Side-chain swaps in a nanobody against a fibronectin-binding protein

The target is a fibronectin-binding protein from Rhodobacterales.

Target sequence: MIPRLAFATLIATTPAFADISGSYDAQGRNPDGSGYSGTVQIVEANGMVSVDWRVGSQNYSGKGPVNGDVVTVDWGQRDPVVYVIMPDGELHGTWADGAGLEKLTPR

Starting nanobody, numbered sequentially rather than by an antibody scheme: QLQLVESGGGLVQAGGSMRLSCAASGSISFPYNGWHRQAPGKQRELVAAITSGGTDYDDSVKGRFTISRDNTKNTVYLQMNSLKVEDTAVYYCARSLNIFGDGDLYWGQGTQVTVSS

Co-folded model of the target and the binder:
């Protein structure tokens, strides 16, 4: 009786891309150390995001790619907003080359 | 040391056009950029503001004034068309490193715009 070799087919599941589309509460810190809060709308499609910030009476917008867990957003300044997507769905980011900070919490 | 240098003011006839510029020294980016004006005997008022999310204008200048910026020159502009005598004022650029509110606004020295009839 010849034992058969069992081939385990490793089904490589492609990880579902994190879809970070949605509304977020923002908490941040300006370069001068003052705090701010606001709301952020993110729309993600095809590895790109559109980001719209409402912070007090001011609006900002930007676009950029998602590469892995890193989101890089061109918002019309020399330095982009850069977020890291956290395991809990928060986005933790910097702006103004690290002088500004921001945390996005999903609603 | 950060400095804002305003230019472009002067005397112009009513109906004319003028462009103001506000250049910042150094490499600092300003998320918020605006122009204010102060007419004789009046309070300083916001004329126009620009962020990456859009522009905002005082009702008295809509359709005649356009704010814009050039990040490569670190400069914000105010294009003023169809000028009226009531546009006569000292114009100030105001720029902020902060994303919200009036954190630390940096002000230019002011440039006189005089519109003659």
């Amino acid at each position: 009786m010849i034992p058969r070799l069992a081939f385990a087919t490793l089904i490589a599941t492609t990880p579902a891309f994190a879809d970070i589309s949605g509304s977020y509460d923002a908490q941040g810190r300006n370069p001068d150390g003052s705090g701010y809060s606001g709301t952020v709308q993110i729309v993600e499609a095809n590895g790109m995001v559109s980001v719209d910030w409402r912070v007090g009476s001011q609006n900002y917008s930007g676009k950029g790619p998602v590469n892995g867990d890193v989101v890089t957003v061109d918002w019309g300044q020399r330095d982009p907003v850069v977020y890291v997507i956290m395991p809990d769905g928060e986005l933790h980011g910097t702006w103004a080359d690290g002088a500004g900070l921001e945390k996005l919490t999903p609603r | 040391q950060l400095q804002l240098v305003e230019s472009g003011g002067g005397l112009v006839q009513a109906g004319g056009s003028m462009r103001l510029s506000c250049a910042a020294s150094g490499s600092i980016s300003f998320p918020y950029n605006g122009w204010h004006r102060q007419a004789p005997g009046k309070q300083r008022e916001l004329v126009a503001a620009i962020t990456s999310g859009g522009t905002d204008y005082d009702d008295s200048v809509k359709g005649r004034f356009t704010i814009s910026r050039d990040n490569t020159k670190n400069t914000v502009y105010l294009q003023m068309n169809s000028l009226k005598v009531e546009d006569t004022a000292v114009y100030y650029c105001a720029r902020s490193l902060n994303i919200f509110g009036d954190g630390d606004l940096y002000w230019g020295q002011g440039t006189q715009v005089t519109v003659s009839s």

All structures and binding effects described here are computed, not measured.

The first candidate makes two CDR1 swaps, S27Q and F30Y, in the starting nanobody, which is the template until a candidate outperforms it. S27 hydrogen-bonds to target R78 through both backbone and side chain, while F30 only grazes target Q77. Predicted affinity decreases sharply. No reliable bound arrangement emerges, and either swap could be responsible.

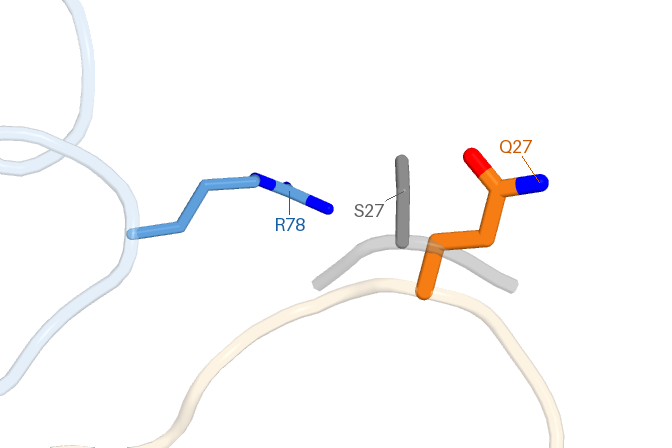
S27Q beside target R78, with the old side chain in gray, the new one in orange and target residues in blue. These views use one predicted model apiece and draw its polar contacts as dashes; only those that persist from model to model count as bonds in the text.

I99P changes a CDR3 residue that lies against target Y36, V55, Y60 and W95 and makes backbone hydrogen bonds to target N30 and Y60. The swap is predicted to be strongly deleterious, leaving the binding mode uncertain. Proline has no amide hydrogen and restricts the backbone, so it probably disturbs hydrogen bonding and packing together.

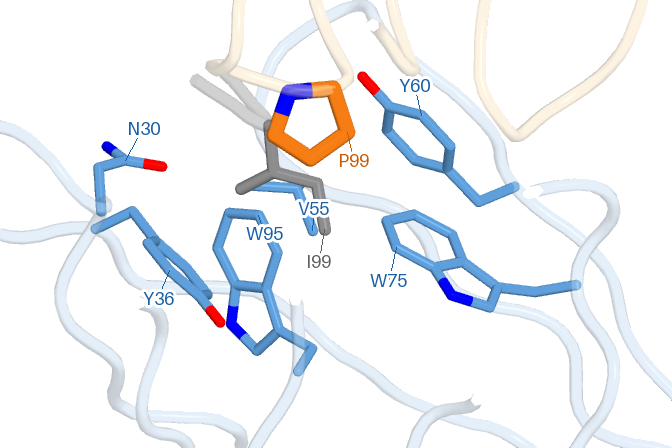
I99P, laid onto the template's pose, among target N30, Y36, V55, Y60 and W95.

The next candidate pairs S29P with T51R. S29 hydrogen-bonds to the backbone of target R78; T51, in CDR2, bonds to the backbone of target N59 and rests on target Y60. The pair underperforms badly in silico and cannot be placed with confidence. Proline removes a hydroxyl, and arginine may be too long for threonine's place.

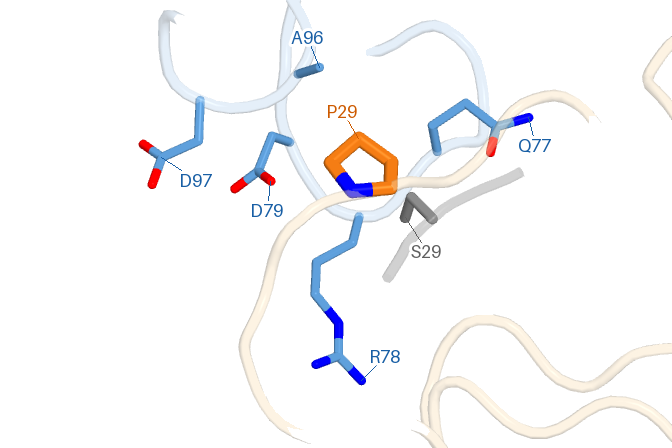
S29P near target Q77, R78 and D79.

S29Q and P31Y replace that same serine, bonded to target R78, and the CDR1 proline seated against target Y60 and W75. Together they are predicted to weaken binding greatly. No dependable complex results; crowding by the larger side chains is plausible, but neither can be singled out.

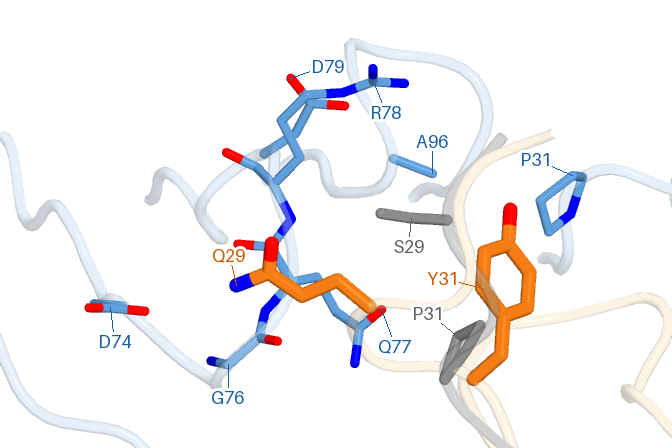
P31Y and S29Q, superimposed on the template's pose, near target G76, Q77, R78 and D79.

S27F and S52I exchange two serines for hydrophobic residues. S27 bonds to target R78, and S52, in CDR2, bonds to the backbone of target S61 and W75. The combination is computed to be highly unfavorable, with no well-defined pose. Neither new side chain can replace a hydroxyl's hydrogen bonds, which may account for the loss.

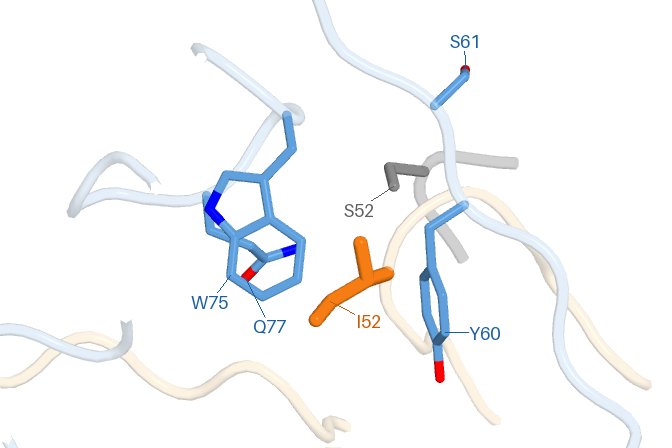
S52I beside target Y60, S61, W75 and Q77.

S52R alters the same contact with target S61 and W75, while F100I replaces a CDR3 ring lying on target V55 and G56. Predicted affinity falls steeply, and the nanobody's placement becomes uncertain. Arginine may not fit where serine approaches the target backbone, although F100I could also contribute.

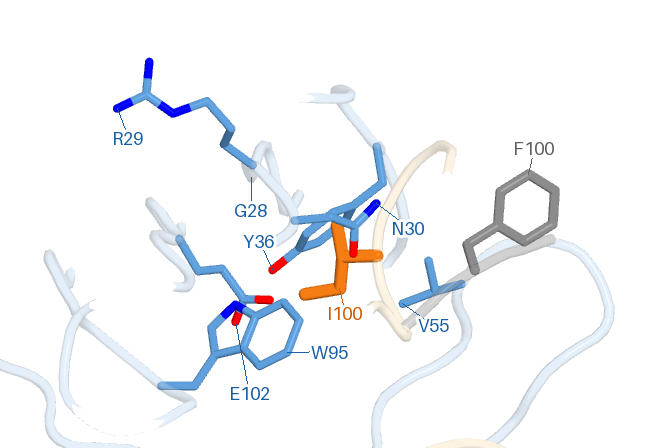
F100I, laid onto the template's pose, near target N30, Y36, V55 and W95.

P31M alone puts a flexible side chain where the binder's proline meets target Y60 and W75. It is predicted to be severely deleterious and yields no trustworthy pose. Methionine is also nonpolar, so the position probably depends on proline's compact shape or its restraint of the loop.

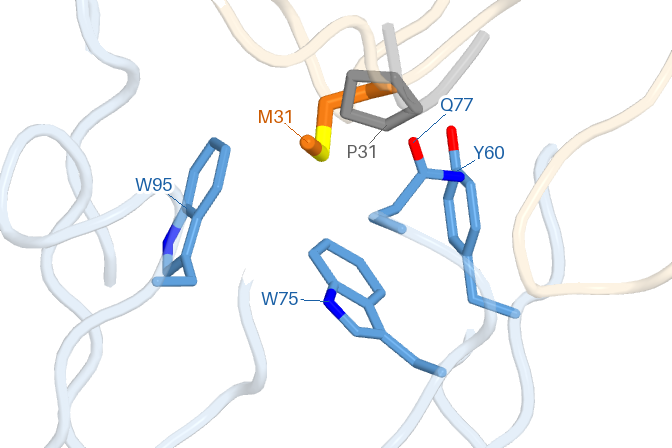
P31M beside target Y60, W75, Q77 and W95.

S27Q now comes with I99M. S27 bonds to target R78, and I99 sits among target Y36, V55, Y60 and W95. Predicted affinity increases, and this candidate becomes the template. Q27 retains only the backbone bond to R78, while M99 keeps the isoleucine's contacts and adds target W75. The longer, unbranched methionine may fill the aromatic pocket better, though the swaps are not separated. Tolerance of Q27 here also casts suspicion on F30Y in the first candidate.

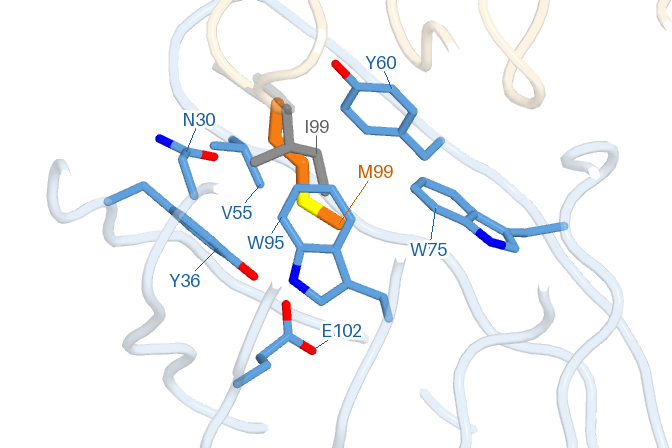
I99M among target N30, Y36, V55, Y60, W75 and W95.

Q27Y and G53M enlarge a residue whose backbone bonds to target R78 and a CDR2 glycine that skims target N59, Y60 and S61. The candidate underperforms by a wide margin in silico, without a credible bound structure. G53 forms a backbone-to-backbone bond with target N59 in the starting complex, so a side chain there may block close approach; the tyrosine's share is unknown.

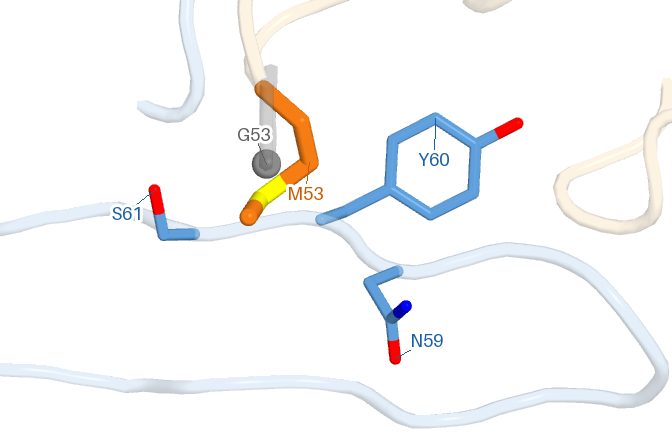
G53M alongside target N59, Y60 and S61.

F100N puts a small amide in place of the ring resting on target V55. The swap is predicted to strengthen binding and joins the template. N100 hydrogen-bonds to target N30 and lies against target Y36. This edge of the pocket offers polar partners, which asparagine can apparently use and phenylalanine cannot.

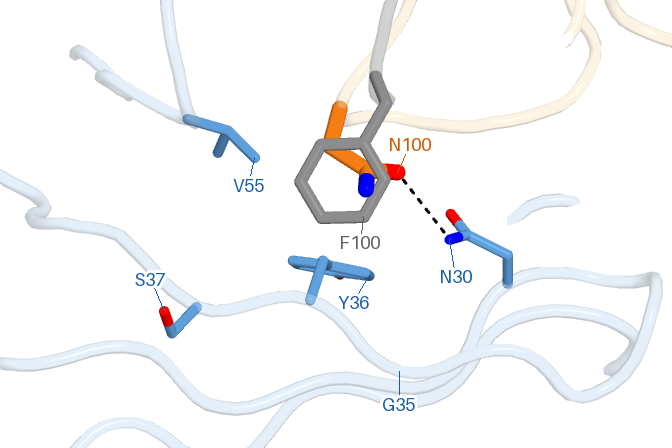
F100N near target N30, G35, Y36 and V55.

L97A trims a CDR3 leucine that has only glancing contact with target N30, P31 and W95. The change is computed to be favorable and is carried forward. A97 remains at the fringe of target P31 and W95, so the contacts do not explain the gain.

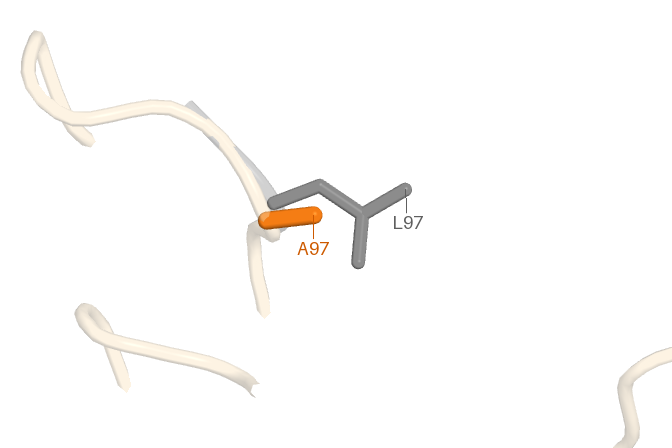
L97A, with no target residue near enough to be drawn.

F30S removes the CDR1 ring that brushes target Q77. Predicted affinity decreases, so the template keeps F30. The loss comes despite a new backbone hydrogen bond from S30 to target Q77 and new packing of binder S29 against target A96. Phenylalanine may support the loop's own structure, a role that serine, and perhaps tyrosine, fills less well.

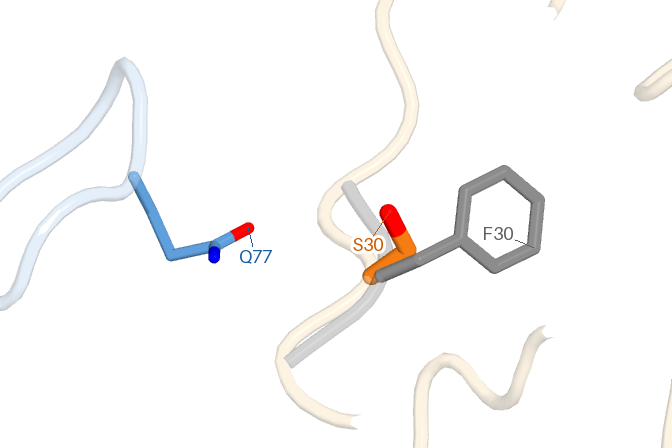
F30S next to target Q77.

S52G deletes the side chain that bonds to the backbone of target S61 and W75. This single swap is predicted to weaken binding markedly. Both bonds disappear, as do binder G53's backbone bond to target N59 and a contact that the template's M99 makes with target W53. The serine therefore seems to hold a wider stretch of the interface in register.

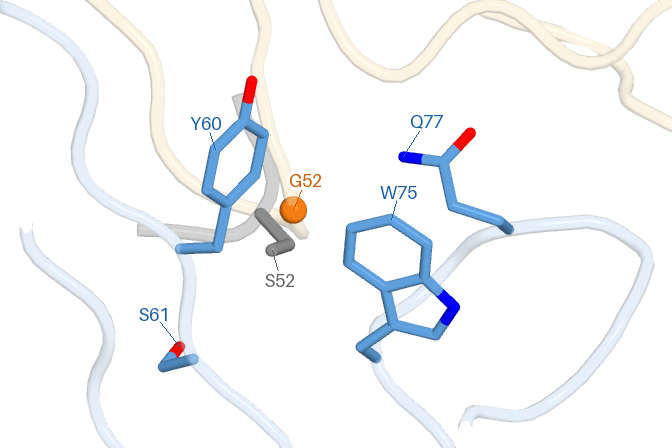
S52G beside target Y60, S61, W75 and Q77.

P31T and M99E alter two binder residues that share target Y60 and W75, with M99 also touching target Y36, W53, V55 and W95. The pair is computed to be very unfavorable, and no convincing complex forms. Burying a carboxylate is a likely cost, possibly compounded by losing the proline ring.

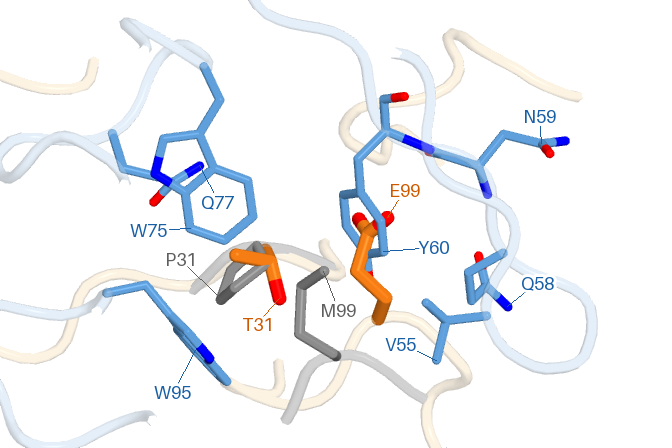
M99E and P31T, overlaid on the template's pose, near target V55, Y60, W75 and W95.

Q27S restores serine where the template's glutamine hydrogen-bonds to target R78, and G101P replaces a CDR3 glycine in faint contact with target Q58 and Y60. This candidate outperforms the template in silico and takes its place. S27 bonds to R78 through its backbone, and P101 settles against target Q58. Proline may add packing while stiffening the loop, but the gain belongs to the pair.

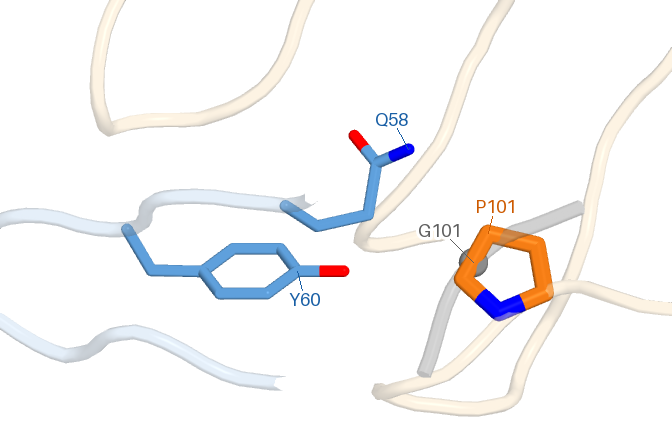
G101P near target Q58 and Y60.

M99E, now on its own, replaces the methionine enclosed by target Y36, W53, V55, Y60, W75 and W95. Predicted affinity decreases drastically, and the bound arrangement is unresolved. Glutamate is similar in length to methionine, so the probable penalty is stripping water from a charge in a largely nonpolar pocket.

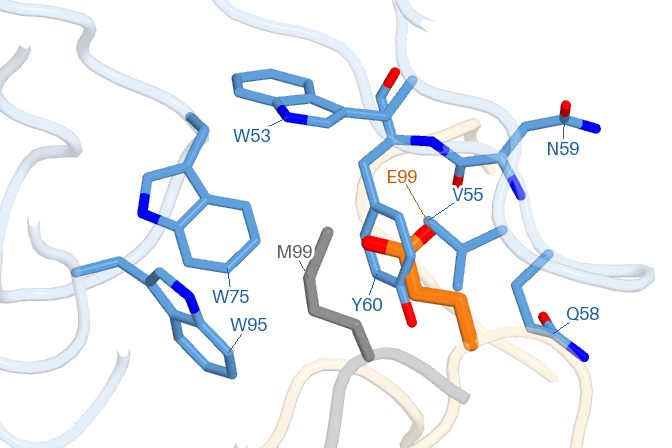
M99E, laid onto the template's pose, among target W53, V55, Y60, W75 and W95.

S27D adds a negative charge to the residue whose backbone bonds to target R78. The swap is predicted to be roughly neutral, and S27 stays. D27 forms a salt bridge with R78, but the backbone bond is gone. That trade, along with the cost of desolvating the charges, may cancel the attraction.

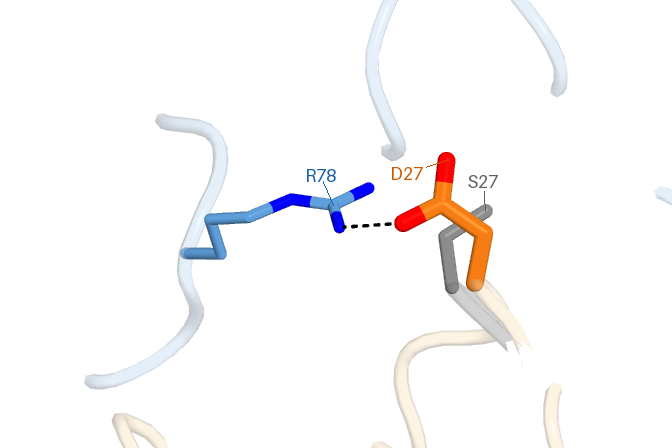
S27D beside target R78.

Y32S and T51I change a CDR1 tyrosine lying against target Q58 and the threonine that bonds to the backbone of target N59 and contacts target Y60. They are predicted to be strongly deleterious. Both new residues make only marginal contact, and binder G53 loses its bond to target N59. A new bond from framework R69 to the backbone of target G76 apparently cannot offset the loosening along this edge.

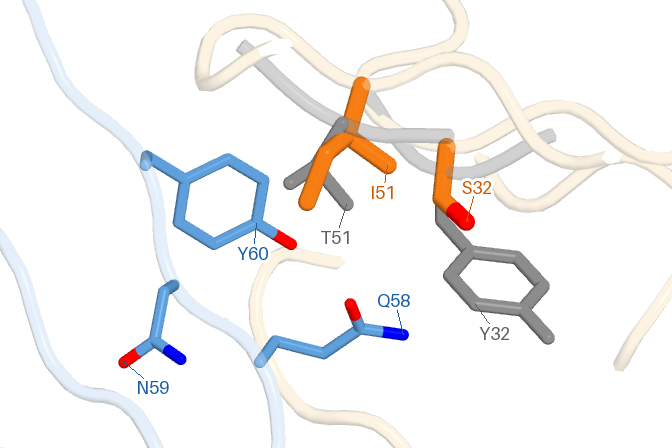
T51I and Y32S near target Q58, N59 and Y60.

S52W and P101T replace the serine bonded to target S61 and W75 and the proline resting on target Q58. The candidate underperforms heavily in silico. W52 keeps the bond to S61 and lies against target S61, W75 and G76, while T101 both touches and hydrogen-bonds to Q58. However, the bond to W75 is lost, and binder N100 no longer packs against target Y36. Binder D104 also moves away from the like-charged target D32. The interface probably shifts, though either swap could drive this.

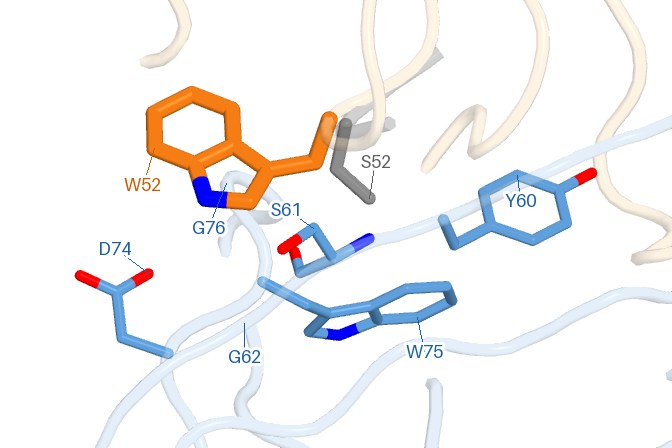
S52W among target Y60, S61, W75 and G76.

The best design overall is the template carrying L97A, I99M, F100N and G101P, with serine back at position 27. It far outperforms the starting nanobody in silico, and its interface is modelled with confidence.

Final sequence: QLQLVESGGGLVQAGGSMRLSCAASGSISFPYNGWHRQAPGKQRELVAAITSGGTDYDDSVKGRFTISRDNTKNTVYLQMNSLKVEDTAVYYCARSANMNPDGDLYWGQGTQVTVSS

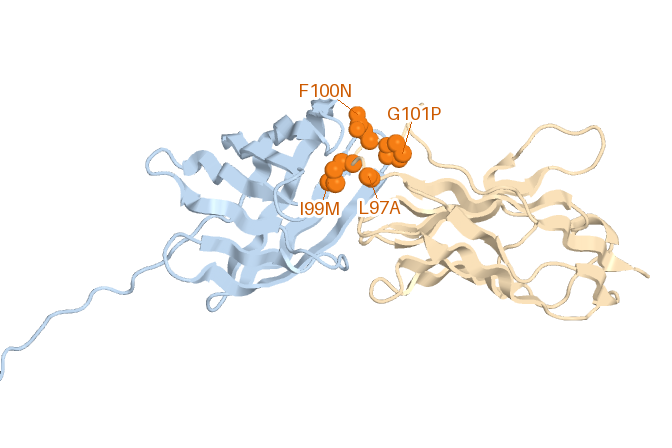
The whole final complex, with the target in pale blue, the binder in pale orange and side chains that differ from the start as orange spheres.

For this target, the predictions favor a nonpolar anchor at binder position 99. Methionine there reaches target Y36, W53, V55, Y60, W75 and W95, while its backbone bonds to target N30 and Y60. Around it they favor a small alanine at 97 and an asparagine at 100 that bonds to target N30 and the backbone of target G35. Proline at 101, against target Q58, belongs to the preferred combination, although its effect is not isolated.

Elsewhere the predictions favor close fit. Binder S52 supplies a small hydroxyl to the backbone of target S61 and W75, with T51 and G53 bonding to the backbone of target N59. In CDR1, the preferred design keeps P31 against target Y60 and W75, Y32 against target Q58, and F30 despite its scant contact. Position 27, beside target R78, is more permissive, accepting serine, aspartate and, in one pairing, glutamine.

The clearest changes to avoid are glutamate or proline at 99, loss of the serine at 52 and replacement of the proline at 31. Bulky residues at 51 and 53 are also suspect, though tested only in pairs. An added hydrogen bond or salt bridge does not by itself raise predicted affinity, particularly when an existing contact is given up for it.